Mutating an antibody Fv against an Actinomycetes DUF3145 domain-containing protein

The surface this antibody covers combines a group of β-strands, a helical region and the loops around them, and it mixes hydrophobic side chains with many charged ones. A structure prediction model supplies every structure and binding outcome below, so none is a measurement.

Target: MQRRSTQGVVFVHACPKALCQHVDWALERVIGAPVSLSWAEQPAQHGAYRAEVAWTGATGTGAKLVAALKAWPMLRFEVTEEPSQGSDGERMMYVPGHGVFRAPMSANGDLMVSEQQLRHLAATSGSGESFRHGLDALLGAAWDDDLEVYRHAGDGAPISWLHQVV

Starting design: VH: EVQLVQSGAEVKKPGESLKISCKGSGYTFTDSAIGWVRQMPGKGLEWMGVIYLKYSPTRYSPSFQGQVTISADKSISTAYLQWSSLKASDTAMYYCARTRLRRSSYFYPWQFDVWGKGTTVTVSS VL: QSVLTQPPSASGTPGQRVTISCSGSSSNIQILFVYWYQQLPGTAPKLFIYRNNKRASGVPDRFSGSKSGTSASLAISGLRSEDEADYYCAALESNPTILVFGTGTKVTVL

In silico complex, binder last:
Amino acid sequence: MQRRSTQGVVFVHACPKALCQHVDWALERVIGAPVSLSWAEQPAQHGAYRAEVAWTGATGTGAKLVAALKAWPMLRFEVTEEPSQGSDGERMMYVPGHGVFRAPMSANGDLMVSEQQLRHLAATSGSGESFRHGLDALLGAAWDDDLEVYRHAGDGAPISWLHQVV
Amino acid sequence: EVQLVQSGAEVKKPGESLKISCKGSGYTFTDSAIGWVRQMPGKGLEWMGVIYLKYSPTRYSPSFQGQVTISADKSISTAYLQWSSLKASDTAMYYCARTRLRRSSYFYPWQFDVWGKGTTVTVSS
Amino acid sequence: QSVLTQPPSASGTPGQRVTISCSGSSSNIQILFVYWYQQLPGTAPKLFIYRNNKRASGVPDRFSGSKSGTSASLAISGLRSEDEADYYCAALESNPTILVFGTGTKVTVL
Repeated sequence: MQRRSTQGVVFVHACPKALCQHVDWALERVIGAPVSLSWAEQPAQHGAYRAEVAWTGATGTGAKLVAALKAWPMLRFEVTEEPSQGSDGERMMYVPGHGVFRAPMSANGDLMVSEQQLRHLAATSGSGESFRHGLDALLGAAWDDDLEVYRHAGDGAPISWLHQVV
Repeated sequence: EVQLVQSGAEVKKPGESLKISCKGSGYTFTDSAIGWVRQMPGKGLEWMGVIYLKYSPTRYSPSFQGQVTISADKSISTAYLQWSSLKASDTAMYYCARTRLRRSSYFYPWQFDVWGKGTTVTVSS
Repeated sequence: QSVLTQPPSASGTPGQRVTISCSGSSSNIQILFVYWYQQLPGTAPKLFIYRNNKRASGVPDRFSGSKSGTSASLAISGLRSEDEADYYCAALESNPTILVFGTGTKVTVL
């Protein structure tokens, strides 16, 4: 079977100014092409910067990007890899305190949960509420809840909206 | 069927206010963003801005910041584009367009997969 | 902010391949996804290509997108009379993050 090219996005939501150039170099080393991101201030976190880049590379590059960036545990970032022939896509998120979230991703961008994970959750949940909380955990809710403010900060959101998202 | 239904053509004089609408149907409105696009007569497309409908933050093109207001009424699945004081140069076709939001928000708010038919605005003295 | 430059026109006979360029910069096309829209005369635009090279639902496989460096390209293989339209590229512009449309290309089928 022939190895396939795929694509995805890296979103760095929070990076200290001093590390921005180092992140560029780390991404360049993995992607194998020059990287010079347009870093902008992150309104959700004083002194932090954000940037995004679409990448093209071999299947499995998404995981390599995560491995390179998680060497800086204070970063907040997410990486997607689109499906390729013979491989699911993948969505990965990193948040300080929670670590790395990984789940398979469909072509439409939806997270996928296996039949076995669902059966296990149903078997170990004592109530509908317990099941719902467990499902949220499988879908990465703790990471999404943390990142949502970073994703939308500076999009004209009022301060009260930021509190609702968090 | 997923649709965006825009309000009818408008003929206005300079200095008048105007609010045009874009009603979404056939999908969960708050799982989307609505963008507004201007097309001046015989010209290309210009992105004006977007409203994210879950919590209603907005983002404007620098060329339109302070020139228009984008808003929504989620209870009736409707987004709006509003001018406080129209100019003759506002004469154009105005499209609304939808993008679906996924939990990976930055990957999708910019691909407009459903468009309204447009609202013609004519501003002349 | 940057401009996405397209040739004002392109033409071909039925069955020919037509390619439309979209020239951008290191602040848009090079770093983020490119999209393509078709606008038939008197109608709203329709999404044809998203995320560089993926065809939207219902779009024939004779349409393909690609990008390299700061430029993107839309190719129409086997040109047909119904392909006569205006075509716009679009991309995100960094700092601030906004959407930018290209200048547009009128495709004529001879």

Residues are numbered sequentially along each chain, not by an antibody numbering scheme. Those marked heavy or light belong to the antibody. Each mutant is made from, and compared with, the best design so far, called the template.

1. Would the heavy Ser104→Asn mutant hurt the antibody's grip on the target? Result: No, predicted binding holds steady. In CDR-H3, the serine only grazes target Arg91, whereas the longer asparagine rests against it. Nearby, heavy Arg59 gains a hydrogen bond to the backbone of target Asp155 while heavy Thr58 loses one. The changes seem to offer no net benefit, and the template stays.

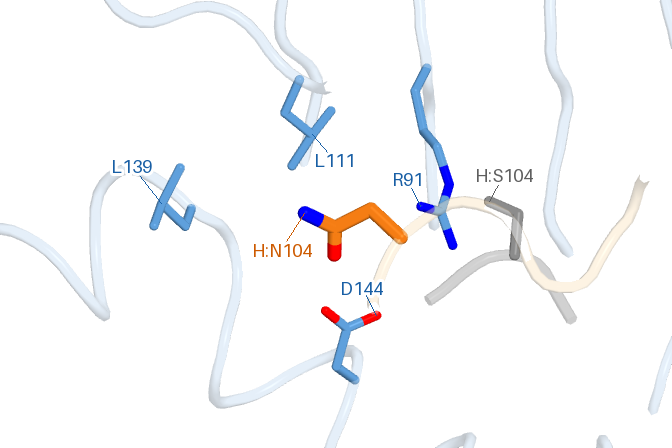
Heavy Ser104→Asn near target Arg91 and Asp144, with the old binder laid onto the new pose, the old side chain in gray, the new one in orange and target residues in blue. Throughout, dashed lines are the polar contacts of just the one model drawn; the text goes by what most predictions agree on, which may be fewer bonds.

2. Does light Leu32→Glu reduce binding? Result: Yes, it is predicted to, and the mutation is dropped. This CDR-L1 leucine lies against Glu52 and Val53 on a target strand. The mutant cannot be placed reliably, so its contacts are unknown. A plausible cause is that glutamate trades a hydrophobic surface for a negative charge beside the already negative Glu52.

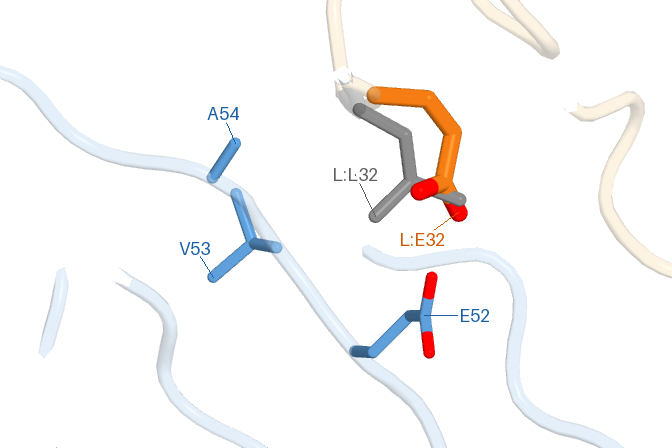
Light Leu32→Glu beside target Glu52, Val53 and Ala54.

3. Would the light Phe33→Leu mutant bind more weakly than the template, or more strongly? Result: Far more weakly, by prediction, so phenylalanine stays. Its ring, also in CDR-L1, covers target Val9 and Ala54, and with leucine no dependable pose emerges. Since leucine is hydrophobic too, these small strand residues probably need the size or flat shape of the ring.

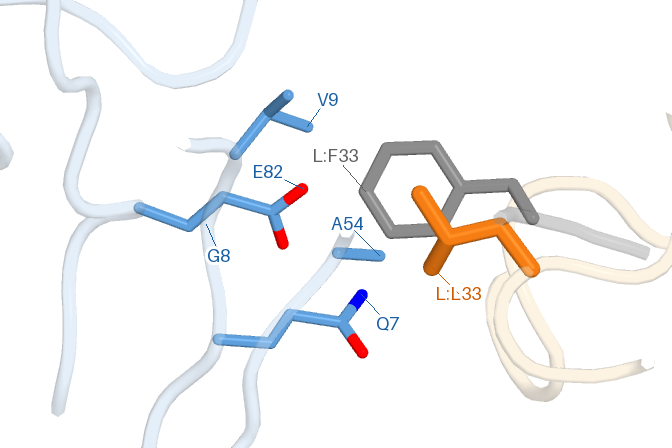
Light Phe33→Leu near target Gln7, Val9 and Ala54, with the mutant laid onto the earlier design's pose.

4. Would heavy Tyr55→Pro loosen the antibody's hold? Result: No, modelled binding is about the same. The CDR-H2 tyrosine leans on target Trp161, and proline keeps that contact while also reaching Val165. Elsewhere, some contacts come and others go, including the one between heavy Tyr52 and target His152, which is lost. A compact nonpolar ring appears adequate for this hydrophobic patch in the present template, but tyrosine is retained.

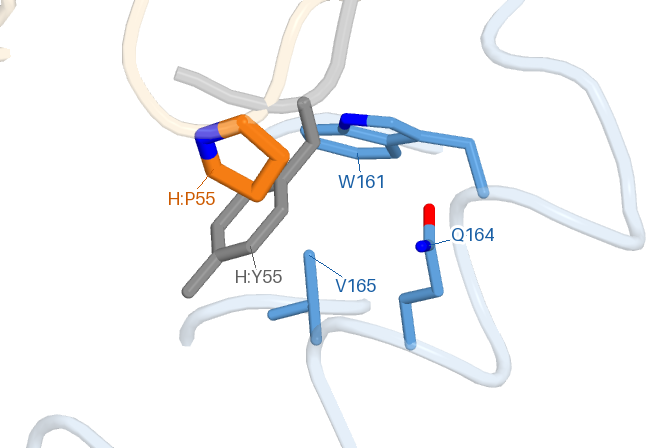
Heavy Tyr55→Pro next to target Trp161 and Val165.

5. Does heavy Arg103→Tyr reduce binding? Result: No, computed binding holds, and the template is unchanged. This CDR-H3 arginine forms a salt bridge with target Asp144, and its backbone hydrogen-bonds to target Arg91. Tyrosine gives these up and settles against target Leu111. Either the hydrophobic contact compensates or the polar contacts contribute little.

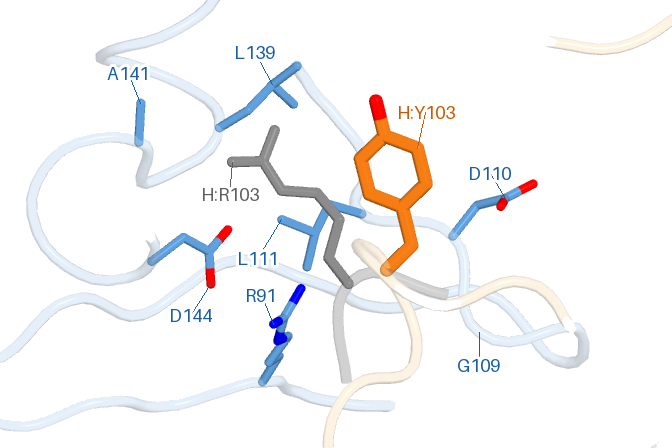
Heavy Arg103→Tyr among target Arg91, Leu111 and Asp144.

6. Would the heavy Tyr106→Phe mutant bind more weakly or more strongly? Result: Probably neither, as the prediction is roughly equal, and tyrosine stays. In CDR-H3, the tyrosine sits against target His13 and Arg151. Phenylalanine keeps Arg151 and exchanges His13 for Phe11. The two side chains differ only by a hydroxyl, which therefore seems dispensable here.

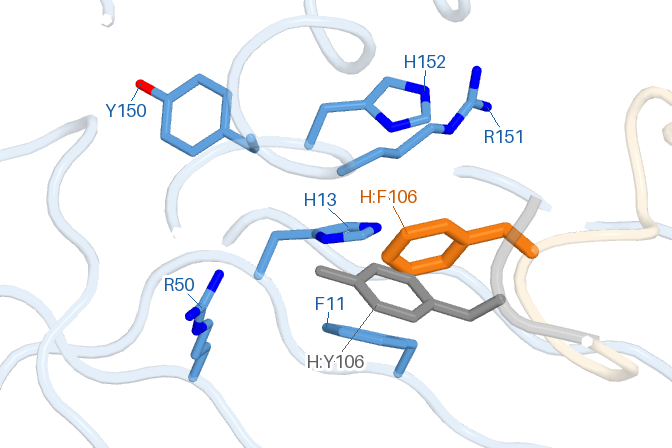
Heavy Tyr106→Phe near target Phe11, His13 and Arg151.

7. Would light Arg51→Pro hurt the grip? Result: Yes, predicted binding weakens greatly, and the mutation is discarded. This CDR-L2 arginine pairs with target Glu82 in a salt bridge, and its backbone hydrogen-bonds to target Gln7. The mutant has no trustworthy pose. Proline removes the positive charge and also constrains the backbone, and either could be responsible.

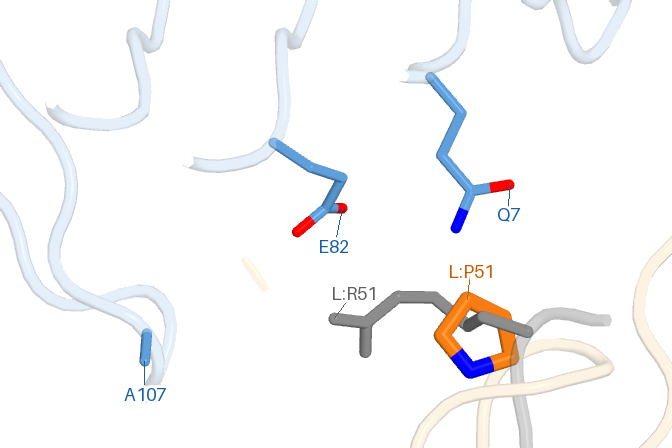
Light Arg51→Pro near target Gln7 and Glu82.

8. Does light Phe33→Val reduce binding? Result: Yes, the predicted loss is large, so the template stands. As with leucine, the antibody finds no convincing position on the target. Valine is smaller still and branches close to the backbone, leaving it poorly suited to span target Val9 and Ala54. Together, the two mutants suggest that a smaller aliphatic group cannot do the ring's job.

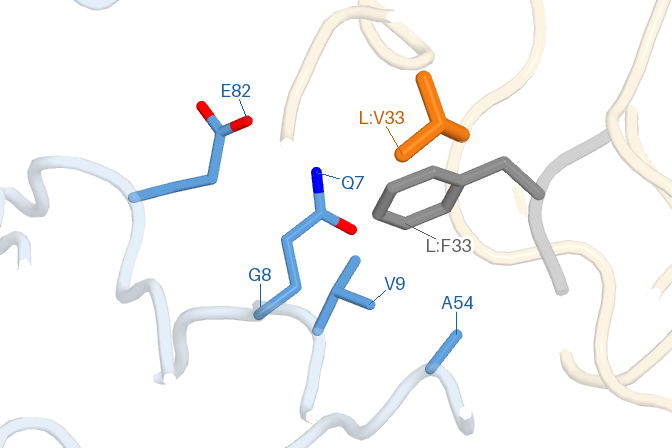
Light Phe33→Val near target Gln7, Val9 and Ala54.

9. Would the light Arg51→Gly mutant bind more weakly or more strongly? Result: Much more weakly, according to the model, and arginine is kept. Again the pose is too uncertain to read. Glycine frees the backbone where proline stiffens it, yet both remove the side chain that pairs with target Glu82. That shared loss is the simplest explanation, although both residues could also disturb the loop's shape.

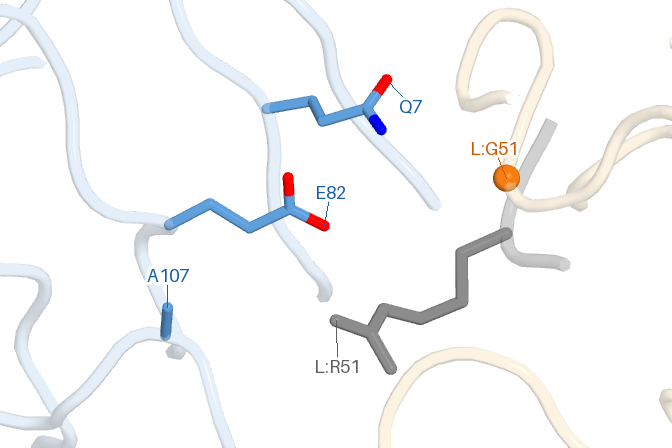
Light Arg51→Gly near target Gln7 and Glu82.

10. Would light Leu32→Tyr hurt the grip? Result: No, it is predicted to improve it, and this mutant becomes the template. Leucine touches target Glu52 and Val53, while tyrosine concentrates on Glu52. A broad, uncharged ring may cover that side chain well without the repulsion suspected for glutamate. The gain may also be partly indirect: heavy Tyr55 now hydrogen-bonds to target Glu148 and takes over contact with target His152 from heavy Tyr52.

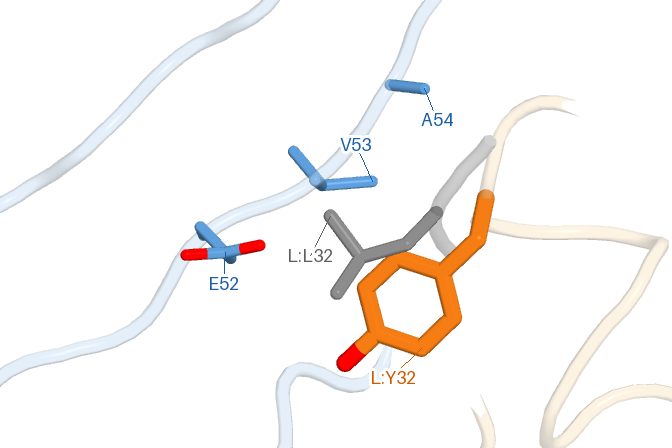
Light Leu32→Tyr beside target Glu52, Val53 and Ala54.

11. Does heavy Ser105→Ile reduce binding? Result: No, computed binding increases, and isoleucine joins light Tyr32 in the template. The CDR-H3 serine merely brushes Asn108 and Gly109 in a target loop, whereas isoleucine fits against Gly109. Glycine has no side chain, so a larger nonpolar partner can approach its backbone closely and perhaps fill unused space. The gain comes even though heavy Tyr55 loses touch with target Val165.

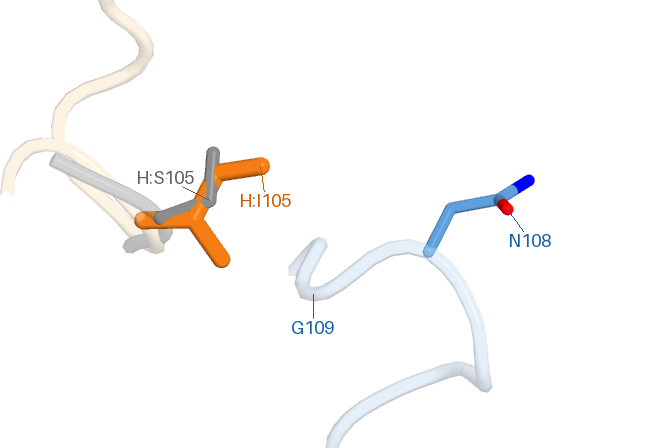
Heavy Ser105→Ile next to target Asn108 and Gly109.

12. Would the heavy Lys54→Tyr mutant bind more weakly or more strongly? Result: Far more weakly in the prediction, so lysine remains. In the current template, this CDR-H2 lysine forms a salt bridge with Glu148 on a target helix. Tyrosine makes no lasting contact with the target, and heavy Pro57 comes away from target Asp155. Heavy Tyr106 gains contact with target His152, but that apparently cannot replace the charge pair.

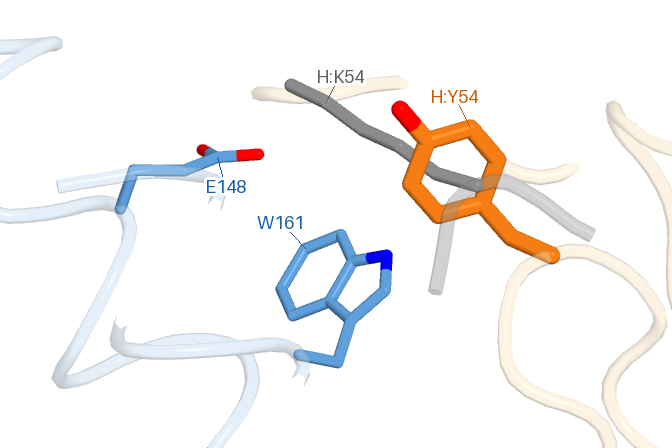
Heavy Lys54→Tyr near target Glu148 and Trp161.

13. Would light Lys54→His hurt the grip? Result: No, modelled binding improves, and histidine is carried into the template. This CDR-L2 lysine makes a salt bridge with target Glu82. Histidine instead hydrogen-bonds to Glu82 and lays its ring against it, while heavy Tyr55 regains target Val165. Because light Arg51 already gives Glu82 a positive partner, a snug polar ring may be worth more here than another flexible cation.

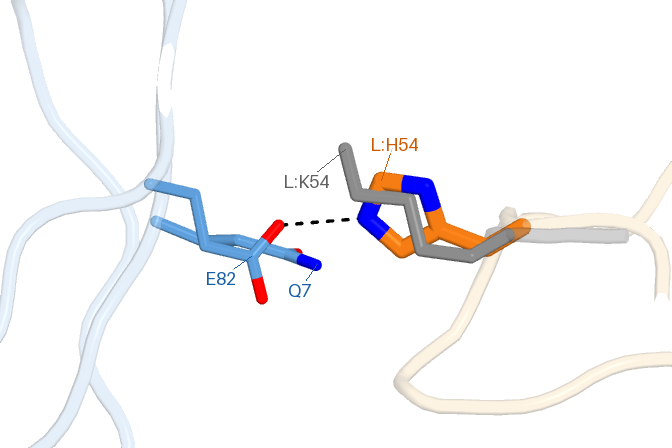
Light Lys54→His near target Gln7 and Glu82.

14. Does heavy Lys54→Tyr reduce binding in the template that now carries light His54? Result: Yes, predicted binding falls sharply, and the mutation is set aside. The salt bridge to target Glu148 is again removed, and this time no reliable pose is found. The same outcome in two backgrounds strengthens the inference that this charge pair helps anchor CDR-H2.

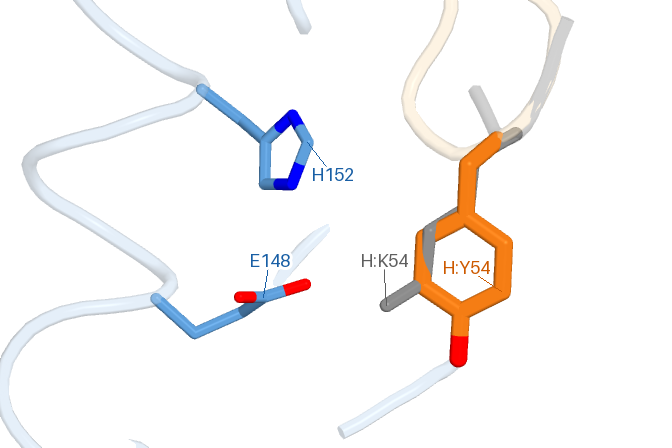
Heavy Lys54→Tyr near target Glu148 and His152, with the mutant laid onto the earlier design's pose.

15. Would the light Tyr32→Leu mutant, which restores the starting residue, bind more weakly or more strongly? Result: More weakly, the model predicts, so tyrosine stays. Leucine touches target Val53 as well as Glu52, and the heavy chain gains some hydrogen bonds. However, heavy Arg102 loses its bond to the backbone of target Asn108, and light Phe33 leaves target Gly8. Tyrosine's advantage thus persists alongside the later mutations, possibly through how it seats its neighbors, though the contacts do not fully explain it.

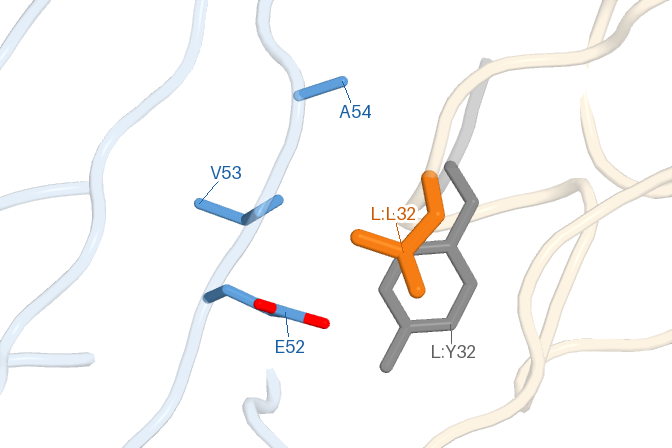
Light Tyr32→Leu beside target Glu52, Val53 and Ala54.

16. Would heavy Tyr55→Lys hurt the grip? Result: Yes, predicted binding is much weaker, and the mutation is not kept. In this template, the tyrosine hydrogen-bonds to target Glu148 and nestles among His152, Ala157, Trp161, Leu162 and Val165. Lysine keeps only Val165 and bonds to the backbone of target Gln164. The pose shifts, and heavy Lys54 loses its salt bridge with Glu148. Since proline is tolerated in the starting design, the trouble is probably a flexible, charged chain in a largely hydrophobic patch, rather than the loss of aromaticity alone.

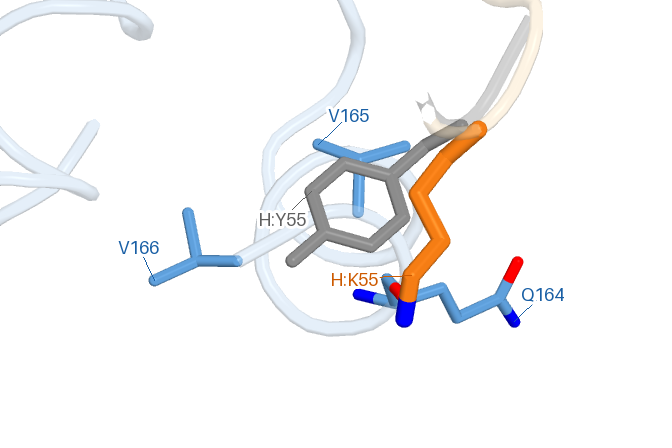
Heavy Tyr55→Lys near target Gln164, Val165 and Val166, with the old binder laid onto the new pose.

The best design overall is the template from mutant 13, carrying light Leu32→Tyr, heavy Ser105→Ile and light Lys54→His. It is predicted to bind far better than the starting design, with moderate confidence in the modelled interface.

Final design: VH: EVQLVQSGAEVKKPGESLKISCKGSGYTFTDSAIGWVRQMPGKGLEWMGVIYLKYSPTRYSPSFQGQVTISADKSISTAYLQWSSLKASDTAMYYCARTRLRRSIYFYPWQFDVWGKGTTVTVSS VL: QSVLTQPPSASGTPGQRVTISCSGSSSNIQIYFVYWYQQLPGTAPKLFIYRNNHRASGVPDRFSGSKSGTSASLAISGLRSEDEADYYCAALESNPTILVFGTGTKVTVL

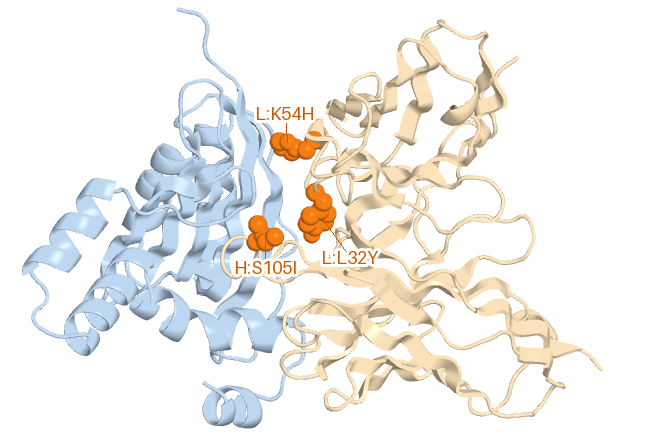
The whole final complex, with the target in pale blue, the binder in pale orange and the side chains that differ from the start as orange spheres.

On the target's strands and the adjoining loop, the predictions favor a ring at light 33 (phenylalanine) over target Val9 and Ala54, and tyrosine at light 32 against target Glu52. For target Glu82, they favor arginine at light 51 together with histidine at light 54.

In the helical region, they favor lysine at heavy 54 opposite target Glu148, and an uncharged ring at heavy 55 against the patch around target Trp161, where tyrosine can also hydrogen-bond to Glu148. In CDR-H3, isoleucine is preferred to serine at heavy 105, although its contact with target Gly109 is not evident in the final model. Heavy 103, 104 and 106 each tolerate the one substitution tried.

The changes the predictions disfavor are a negative charge at light 32, smaller aliphatic side chains at light 33, proline or glycine at light 51, tyrosine in place of the charge at heavy 54, and lysine in the hydrophobic patch at heavy 55.